# Side-chain changes in a minibinder against a MarR-type protein

A lone tyrosine, surrounded by small hydrophobic residues and acidic side chains, marked the largely helical site examined on the target, an HTH marR-type domain-containing protein. The binder was a three-helix design of 65 residues.

Target sequence: MLVKQQAVRPAGLTVAQYAALLVLNDHPGVSAAELARRCRVTPQTMTTILRNLEAADLIVRVPHEVHRNVLETRLTEAGRAAFEVADERASAVERRLADEFSAEERETLRALLARCSKVLTEQA

Starting binder sequence: SLSADDRLAILAVQARIDAAQAESPEEREALQQYYFARYLRVEERSKQAKTVREILNIVFGVPDQ

Co-folded model of the target and the binder:
Amino acid sequence: MLVKQQAVRPAGLTVAQYAALLVLNDHPGVSAAELARRCRVTPQTMTTILRNLEAADLIVRVPHEVHRNVLETRLTEAGRAAFEVADERASAVERRLADEFSAEERETLRALLARCSKVLTEQA
Amino acid sequence: SLSADDRLAILAVQARIDAAQAESPEEREALQQYYFARYLRVEERSKQAKTVREILNIVFGVPDQ
Repeated sequence: MLVKQQAVRPAGLTVAQYAALLVLNDHPGVSAAELARRCRVTPQTMTTILRNLEAADLIVRVPHEVHRNVLETRLTEAGRAAFEVADERASAVERRLADEFSAEERETLRALLARCSKVLTEQA
Repeated sequence: SLSADDRLAILAVQARIDAAQAESPEEREALQQYYFARYLRVEERSKQAKTVREILNIVFGVPDQ
């Protein structure tokens, strides 16, 4: 599997861990419930992911500055560093695949995908 | 550099190819998690975000959110 072999495994992250770090990087302080929804996993699965990330010192759970009875989840510096390695490798795979196409061909691809999606998601 | 719209179009192709090559339900679920995470990275900046979300829903057999 290209994604398992190139994007996240060298960073020591599972795909689920990478997805959680990505959402936390882009949306700091979101709830565990929101993380689960965005990562398309159950709340129970997200709880396990977060425990493992916290044990590895990639995240911290801290009281909200204003509402101290609410916990925020944030990346540590180590979590950010691990995410950036995996994210750059994921982006590099996308760039490598895109390099097979000219800009004009990529525009055509986008238009063709839109047509495919319309047909497959509509009954008319 | 690769624009958000280009990146999302490439992701849709990657997802379909990887899903076709998946050998187990566990591999398919991991690919689903990966591709929805990559989609979320760029969706705010893309005119093509809805199209790609719809394609990923189809590729992985999940309902729209």

All structures were modelled, and every statement about binding was a computed prediction rather than a measurement.

In the starting model, binder helix 2 lay against target Y18 and its neighbours, helix 1 against the target stretch from E94 to L113, and helix 3 against that from R110 to T121. Each variant was compared with the reference, the best design at that point, initially the starting binder. All changes refer to binder positions.

## 1. Y34→L and R41→Y

The variant carrying Y34→L and R41→Y was predicted to be a far weaker binder than the reference. On helix 2, Y34 had rested against target V15, Y18 and A90, while R41 had touched target L22 and formed salt bridges with D26 and D87. The variant could not be placed reliably, and neither change could be singled out.

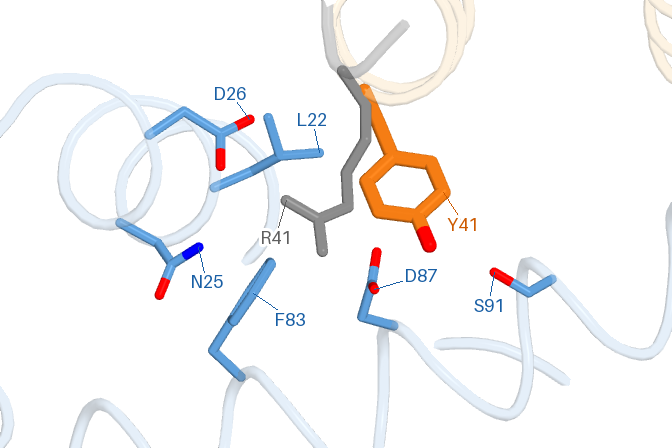
R41→Y laid onto the earlier pose, with the old side chain gray, the new one orange and target residues, including L22, D26 and D87, blue. Throughout, dashed lines are the polar contacts of just the one model drawn; a bond that most other predictions lack is treated as absent in the text.

## 2. D6→L

D6→L rendered the binder less potent at binding, according to the model. On helix 1, D6 had formed salt bridges with target R106 and R110. Leucine still touched R106 but could pair with neither charge, which probably explained the loss, although nearby contacts also rearranged.

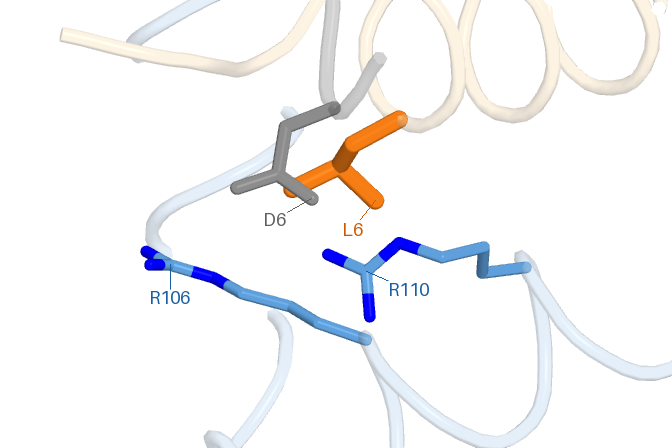
D6→L beside target R106 and R110.

## 3. R41→L and I55→V

For R41→L with I55→V, the prediction was worse binding. Leucine removed the charge facing target D26 and D87, and valine shortened a helix 3 side chain that had lain against target L113 and S117. With no dependable model of the complex, the cause remained unresolved.

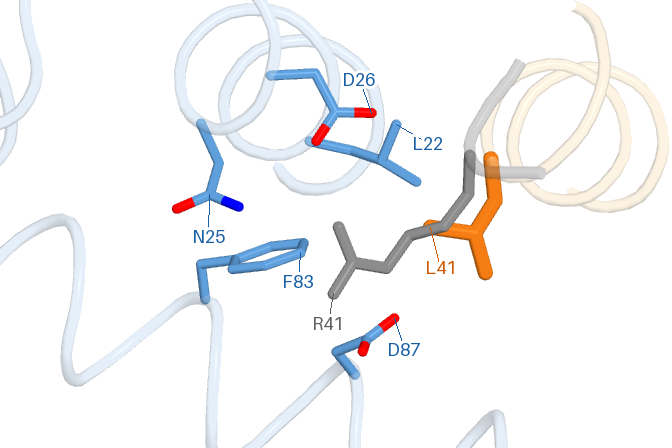
R41→L near target L22, D26 and D87.

## 4. Y34→E

Relative to the reference, Y34→E was expected to bind far worse. Its position on the target was uncertain, but this single change isolated the importance of the binder's tyrosine. A carboxylate was presumably a poor substitute for an aromatic ring against the mostly nonpolar surface of target V15, Y18 and A90.

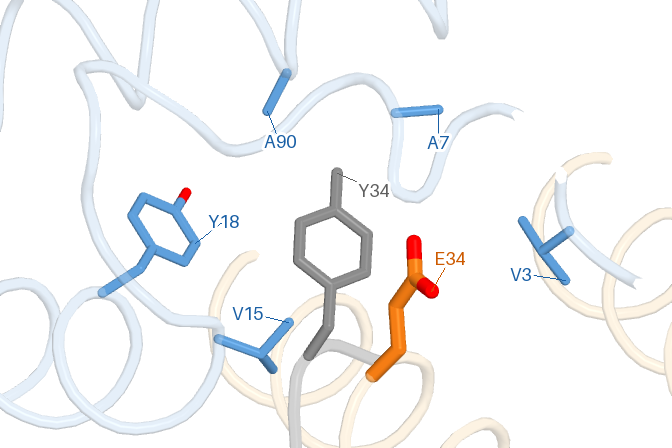
Y34→E with target V15, Y18 and A90.

## 5. R38→F

The R38→F variant was computed to be much the weaker binder. Binder R38, on helix 2, had hydrogen-bonded to target Y18 and S91, leaned on Y18 and A90, and paired with D87 and E94. No trustworthy pose emerged, but phenylalanine could supply neither those hydrogen bonds nor the charge, suggesting that bulk alone was insufficient here.

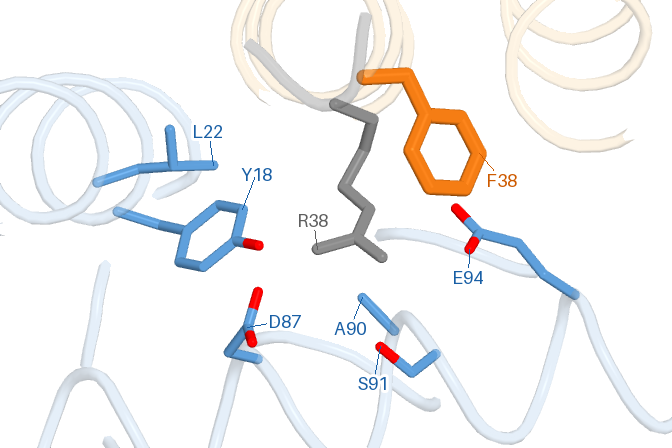
R38→F laid onto the earlier pose, among target Y18, D87, S91 and E94.

## 6. L40→E

L40→E made the binder far more potent in predicted binding, and this variant became the reference. The helix 2 leucine had simply rested against target R38, whereas glutamate formed salt bridges with target R38 and R40. Elsewhere, binder Q14 and Y35 gained hydrogen bonds to target K4, and binder E29 to target T45. The improvement may have reflected both charge pairing and these wider adjustments.

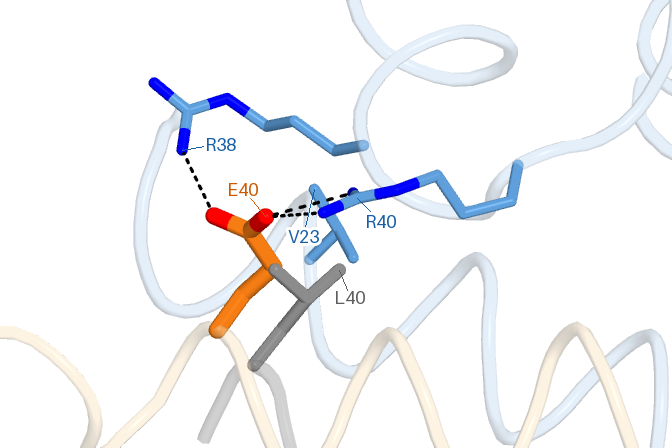
L40→E beside target R38 and R40.

## 7. Q33→A

For Q33→A, the prediction was better binding, and the change was carried forward. Glutamine on helix 2 had contacted target A16, C39 and V41. Alanine kept only C39, while binder A30 settled against target A16. Removing a polar amide from this rather nonpolar spot may have outweighed the lost contacts.

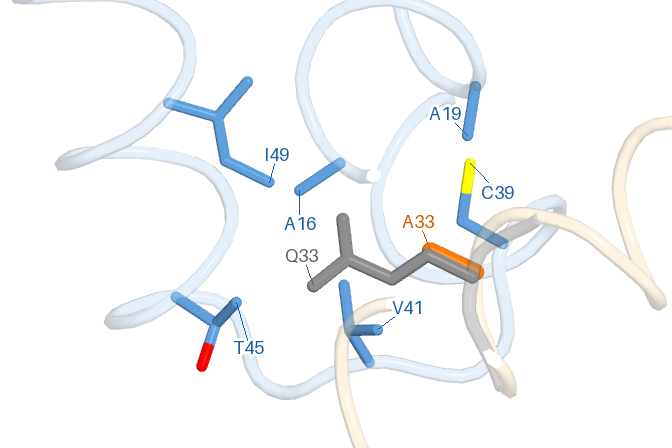
Q33→A near target A16, C39 and V41.

## 8. L31→K and R41→A

L31→K with R41→A was expected to bind about as well as the reference, which was retained. Binder position 31 only grazed the target, first at K4 and then at V15. Alanine gave up the salt bridges to target D26 and D87, and hydrogen bonds to target K4 also disappeared. Binder R38, however, gained packing against target Y18, L22 and A90, possibly in compensation. In this combination, binder R41 was dispensable.

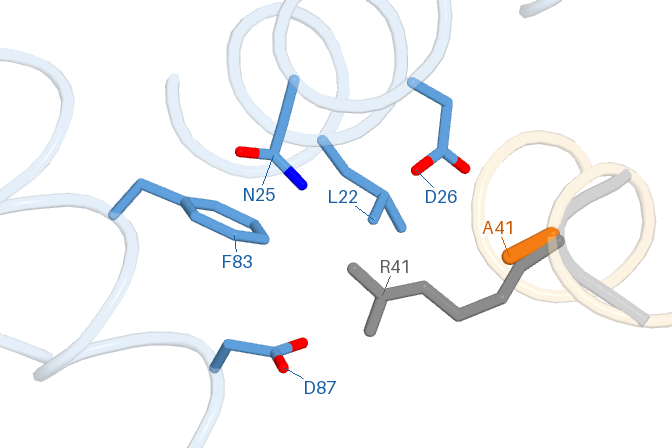
R41→A with target L22, D26 and D87.

## 9. Q14→E and Q48→M

The variant with Q14→E and Q48→M was predicted to be the stronger binder and became the reference. On helix 1, glutamate replaced a hydrogen bond to target K4 with a salt bridge and stayed against L97, though close to the like charge of E94. On helix 3, methionine lost a hydrogen bond to the backbone of target R110 but lay against both R110 and L113. Either the charge pair or the added nonpolar contact could have supplied the gain.

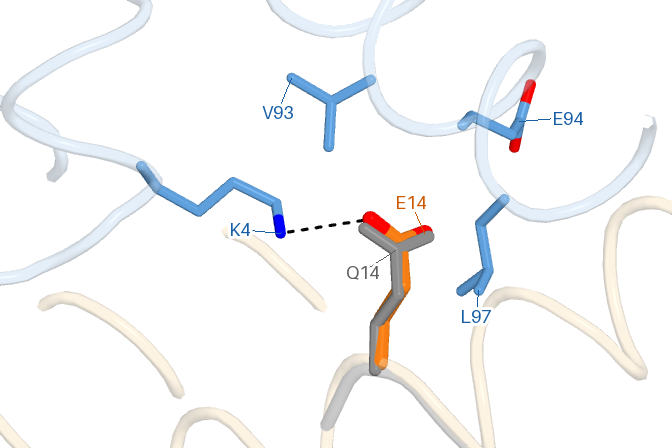
Q14→E among target K4, E94 and L97.

## 10. E40→L

E40→L left the binder about equally potent in modelled binding, and the reference kept glutamate. Restoring leucine removed the salt bridges to target R38 and R40 while preserving packing against the former. Binder E27 and L31 moved from target L2 to M1, and binder E29 gained a hydrogen bond to the backbone of target T42. The earlier advantage of glutamate apparently depended on the surrounding sequence, in a way the contacts did not clearly explain.

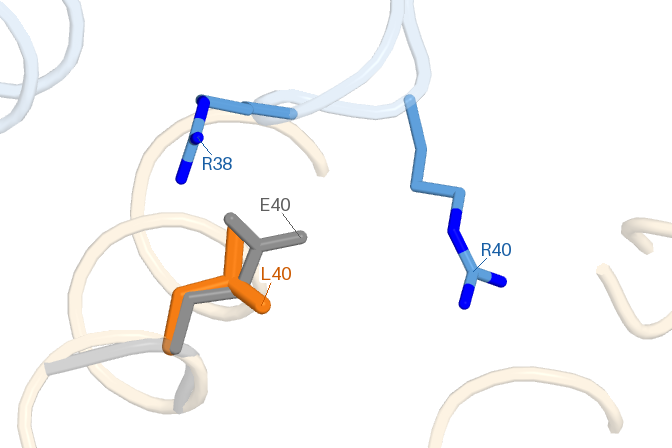
E40→L beside target R38 and R40.

## 11. Y34→R and E54→L

For Y34→R with E54→L, the prediction was far worse binding. Arginine replaced the ring seated against target K4, V15, Y18 and A90. Leucine replaced a helix 3 glutamate that had hydrogen-bonded to target S117 and touched T121. The new arrangement was too uncertain to interpret. Loss of the tyrosine was a likely cause, given variant 4, but E54→L was never tested alone.

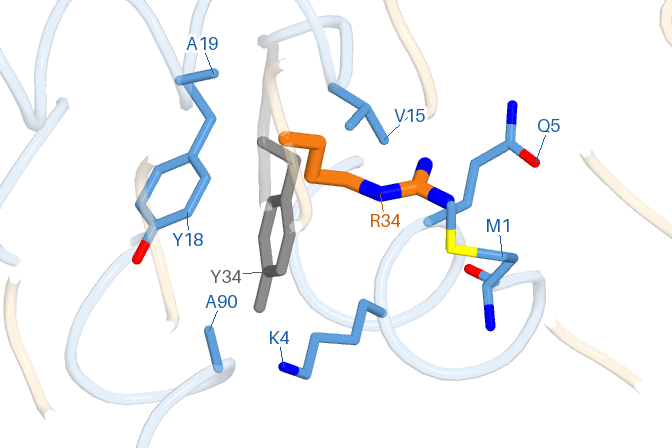
Y34→R with target K4, V15, Y18 and A90.

## 12. A12→L and E40→Q

Relative to the reference, A12→L with E40→Q was expected to bind worse. Leucine on helix 1 made fuller contact with target L113, while binder T51 moved from target L113 and A114 to S117. Glutamine exchanged the salt bridges for hydrogen bonds to target D26, H27 and R38. Since variant 10 had tolerated losing that charge, crowding near target L113 was a plausible but unproven contributor.

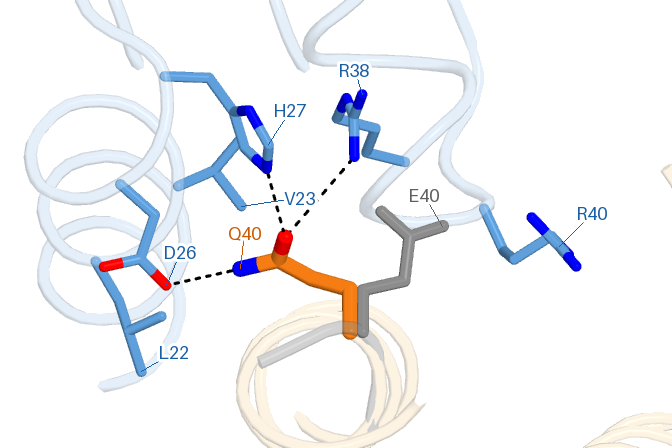
E40→Q among target D26, H27, R38 and R40.

## 13. A37→I and I58→F

The variant with A37→I and I58→F was computed to be the weaker binder. Alanine on helix 2 had fitted against target A19 and L22, whereas isoleucine met target L22, V23, R38 and C39. On helix 3, phenylalanine touched target L120 as its predecessor had. Packing was lost between binder E40 and target R38, and between binder Q65 and target R40, so added bulk at either changed position may have disturbed the fit.

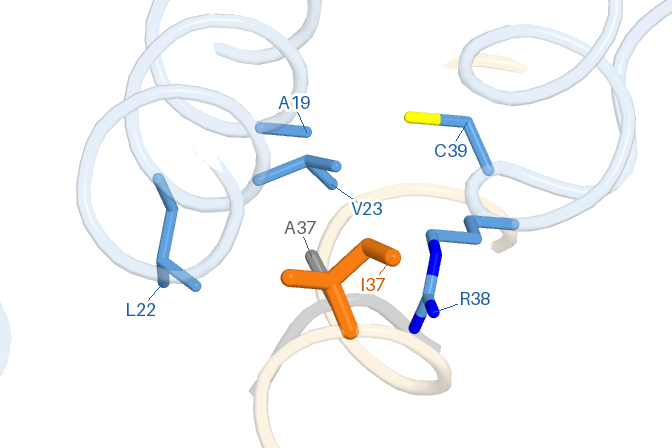
A37→I among target A19, L22, V23, R38 and C39.

## 14. I10→Y and A22→V

I10→Y with A22→V rendered the binder less potent in predicted binding. On helix 1, tyrosine kept the contacts with target L97 and A98 and added F101, R106 and L109. The loop alanine had brushed target L2, but valine found no consistent partner. Binder Y34 lost contact with target A90, and binder E27 with target L2, suggesting that local gains came at a cost elsewhere.

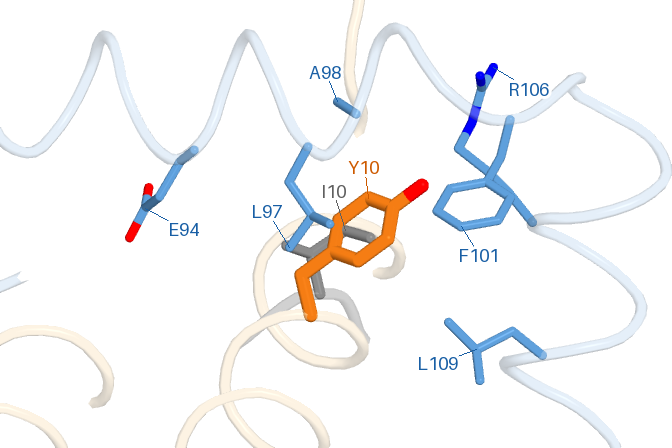
I10→Y with target L97, A98, F101, R106 and L109.

## 15. E27→M and R41→K

For E27→M with R41→K, the prediction was far worse binding. The binder shifted, and neither new helix 2 residue held a stable contact, whereas E27 had touched target L2 and R41 had engaged target L22, D26 and D87. Keeping a positive charge thus did not preserve the salt bridges. Their loss alone seemed an insufficient explanation, because variant 8 had tolerated it.

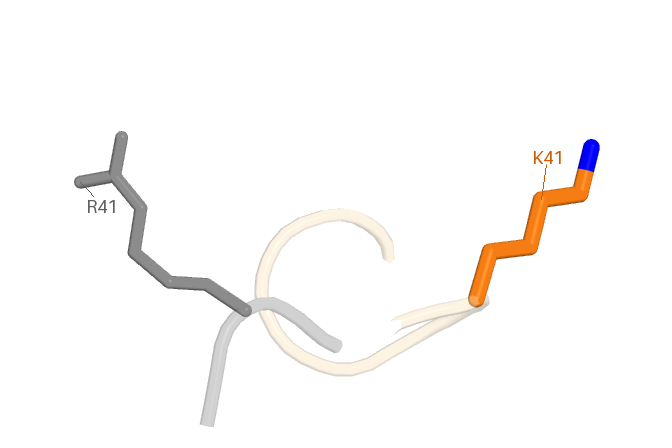
R41→K with the old binder laid onto the new pose and no target residue near enough to draw.

## 16. E14→L

E14→L was expected to bind about as well as the reference and was not adopted. Leucine gave up the salt bridge to target K4, removed the like-charge pairing with E94, and lay against V93, E94 and L97. Binder D18 exchanged its own bridge to target K4 for hydrogen bonds to the backbone of target L2 and V3. These gains and losses appeared to balance.

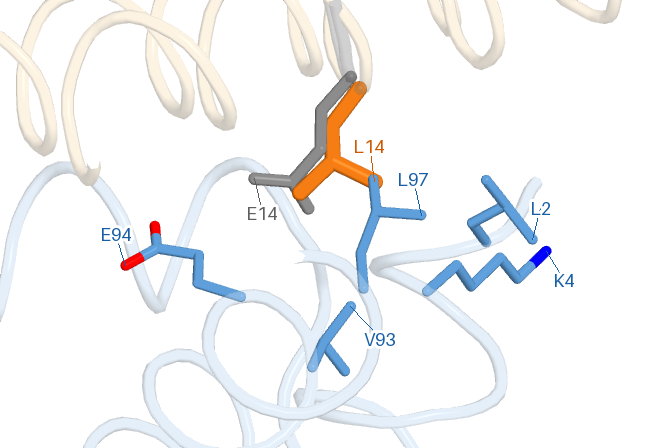
E14→L among target K4, V93, E94 and L97.

## 17. A33→M

The A33→M variant was predicted to be neither appreciably stronger nor weaker as a binder, so alanine stayed. Methionine reached beyond target C39 to A16, A19, V41 and I49, but binder E29 lost its packing and hydrogen bond with target T45. The site apparently had room for a flexible nonpolar side chain without any net benefit.

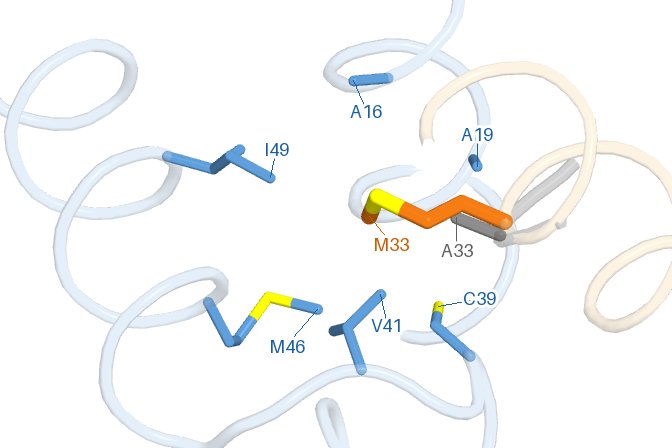
A33→M among target A16, A19, C39, V41 and I49.

## The final design and the target's preferences

The best design was variant 9, carrying Q14→E, Q33→A, L40→E and Q48→M. It was predicted to bind far better than the starting binder, and its interface was modelled with confidence.

Final binder sequence: SLSADDRLAILAVEARIDAAQAESPEEREALQAYYFARYERVEERSKMAKTVREILNIVFGVPDQ

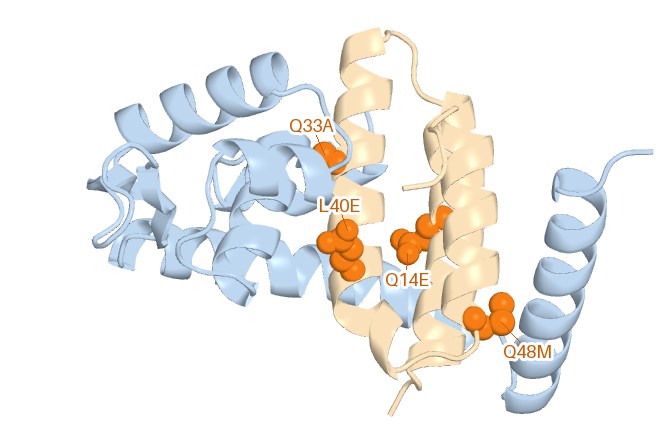
The final complex, with the target pale blue, the binder pale orange and the side chains that differ from the start as orange spheres.

The predictions most clearly favored keeping two residues on binder helix 2: Y34, an aromatic ring against target V15, Y18 and A90, and R38, a cationic hydrogen-bond donor facing target Y18, D87 and E94. They also favored an acid at binder position 6, opposite target R106 and R110. Glutamate at binder position 40, facing another arginine pair, brought a large predicted gain, although leucine later served about equally well.

Other binder positions were more permissive. Position 33 favored alanine over glutamine and tolerated methionine. E14 and M48 helped as a pair, with leucine an even substitute at 14. R41 could give way to alanine alongside L31→K, although every other variant that replaced it fared worse.

The predictions argued against placing a charge at binder position 34 or stripping the charge from positions 6 and 38. Less certainly, because those changes came in pairs, they also disfavored added bulk at binder positions 10, 12, 37 and 58, even where it created new contacts.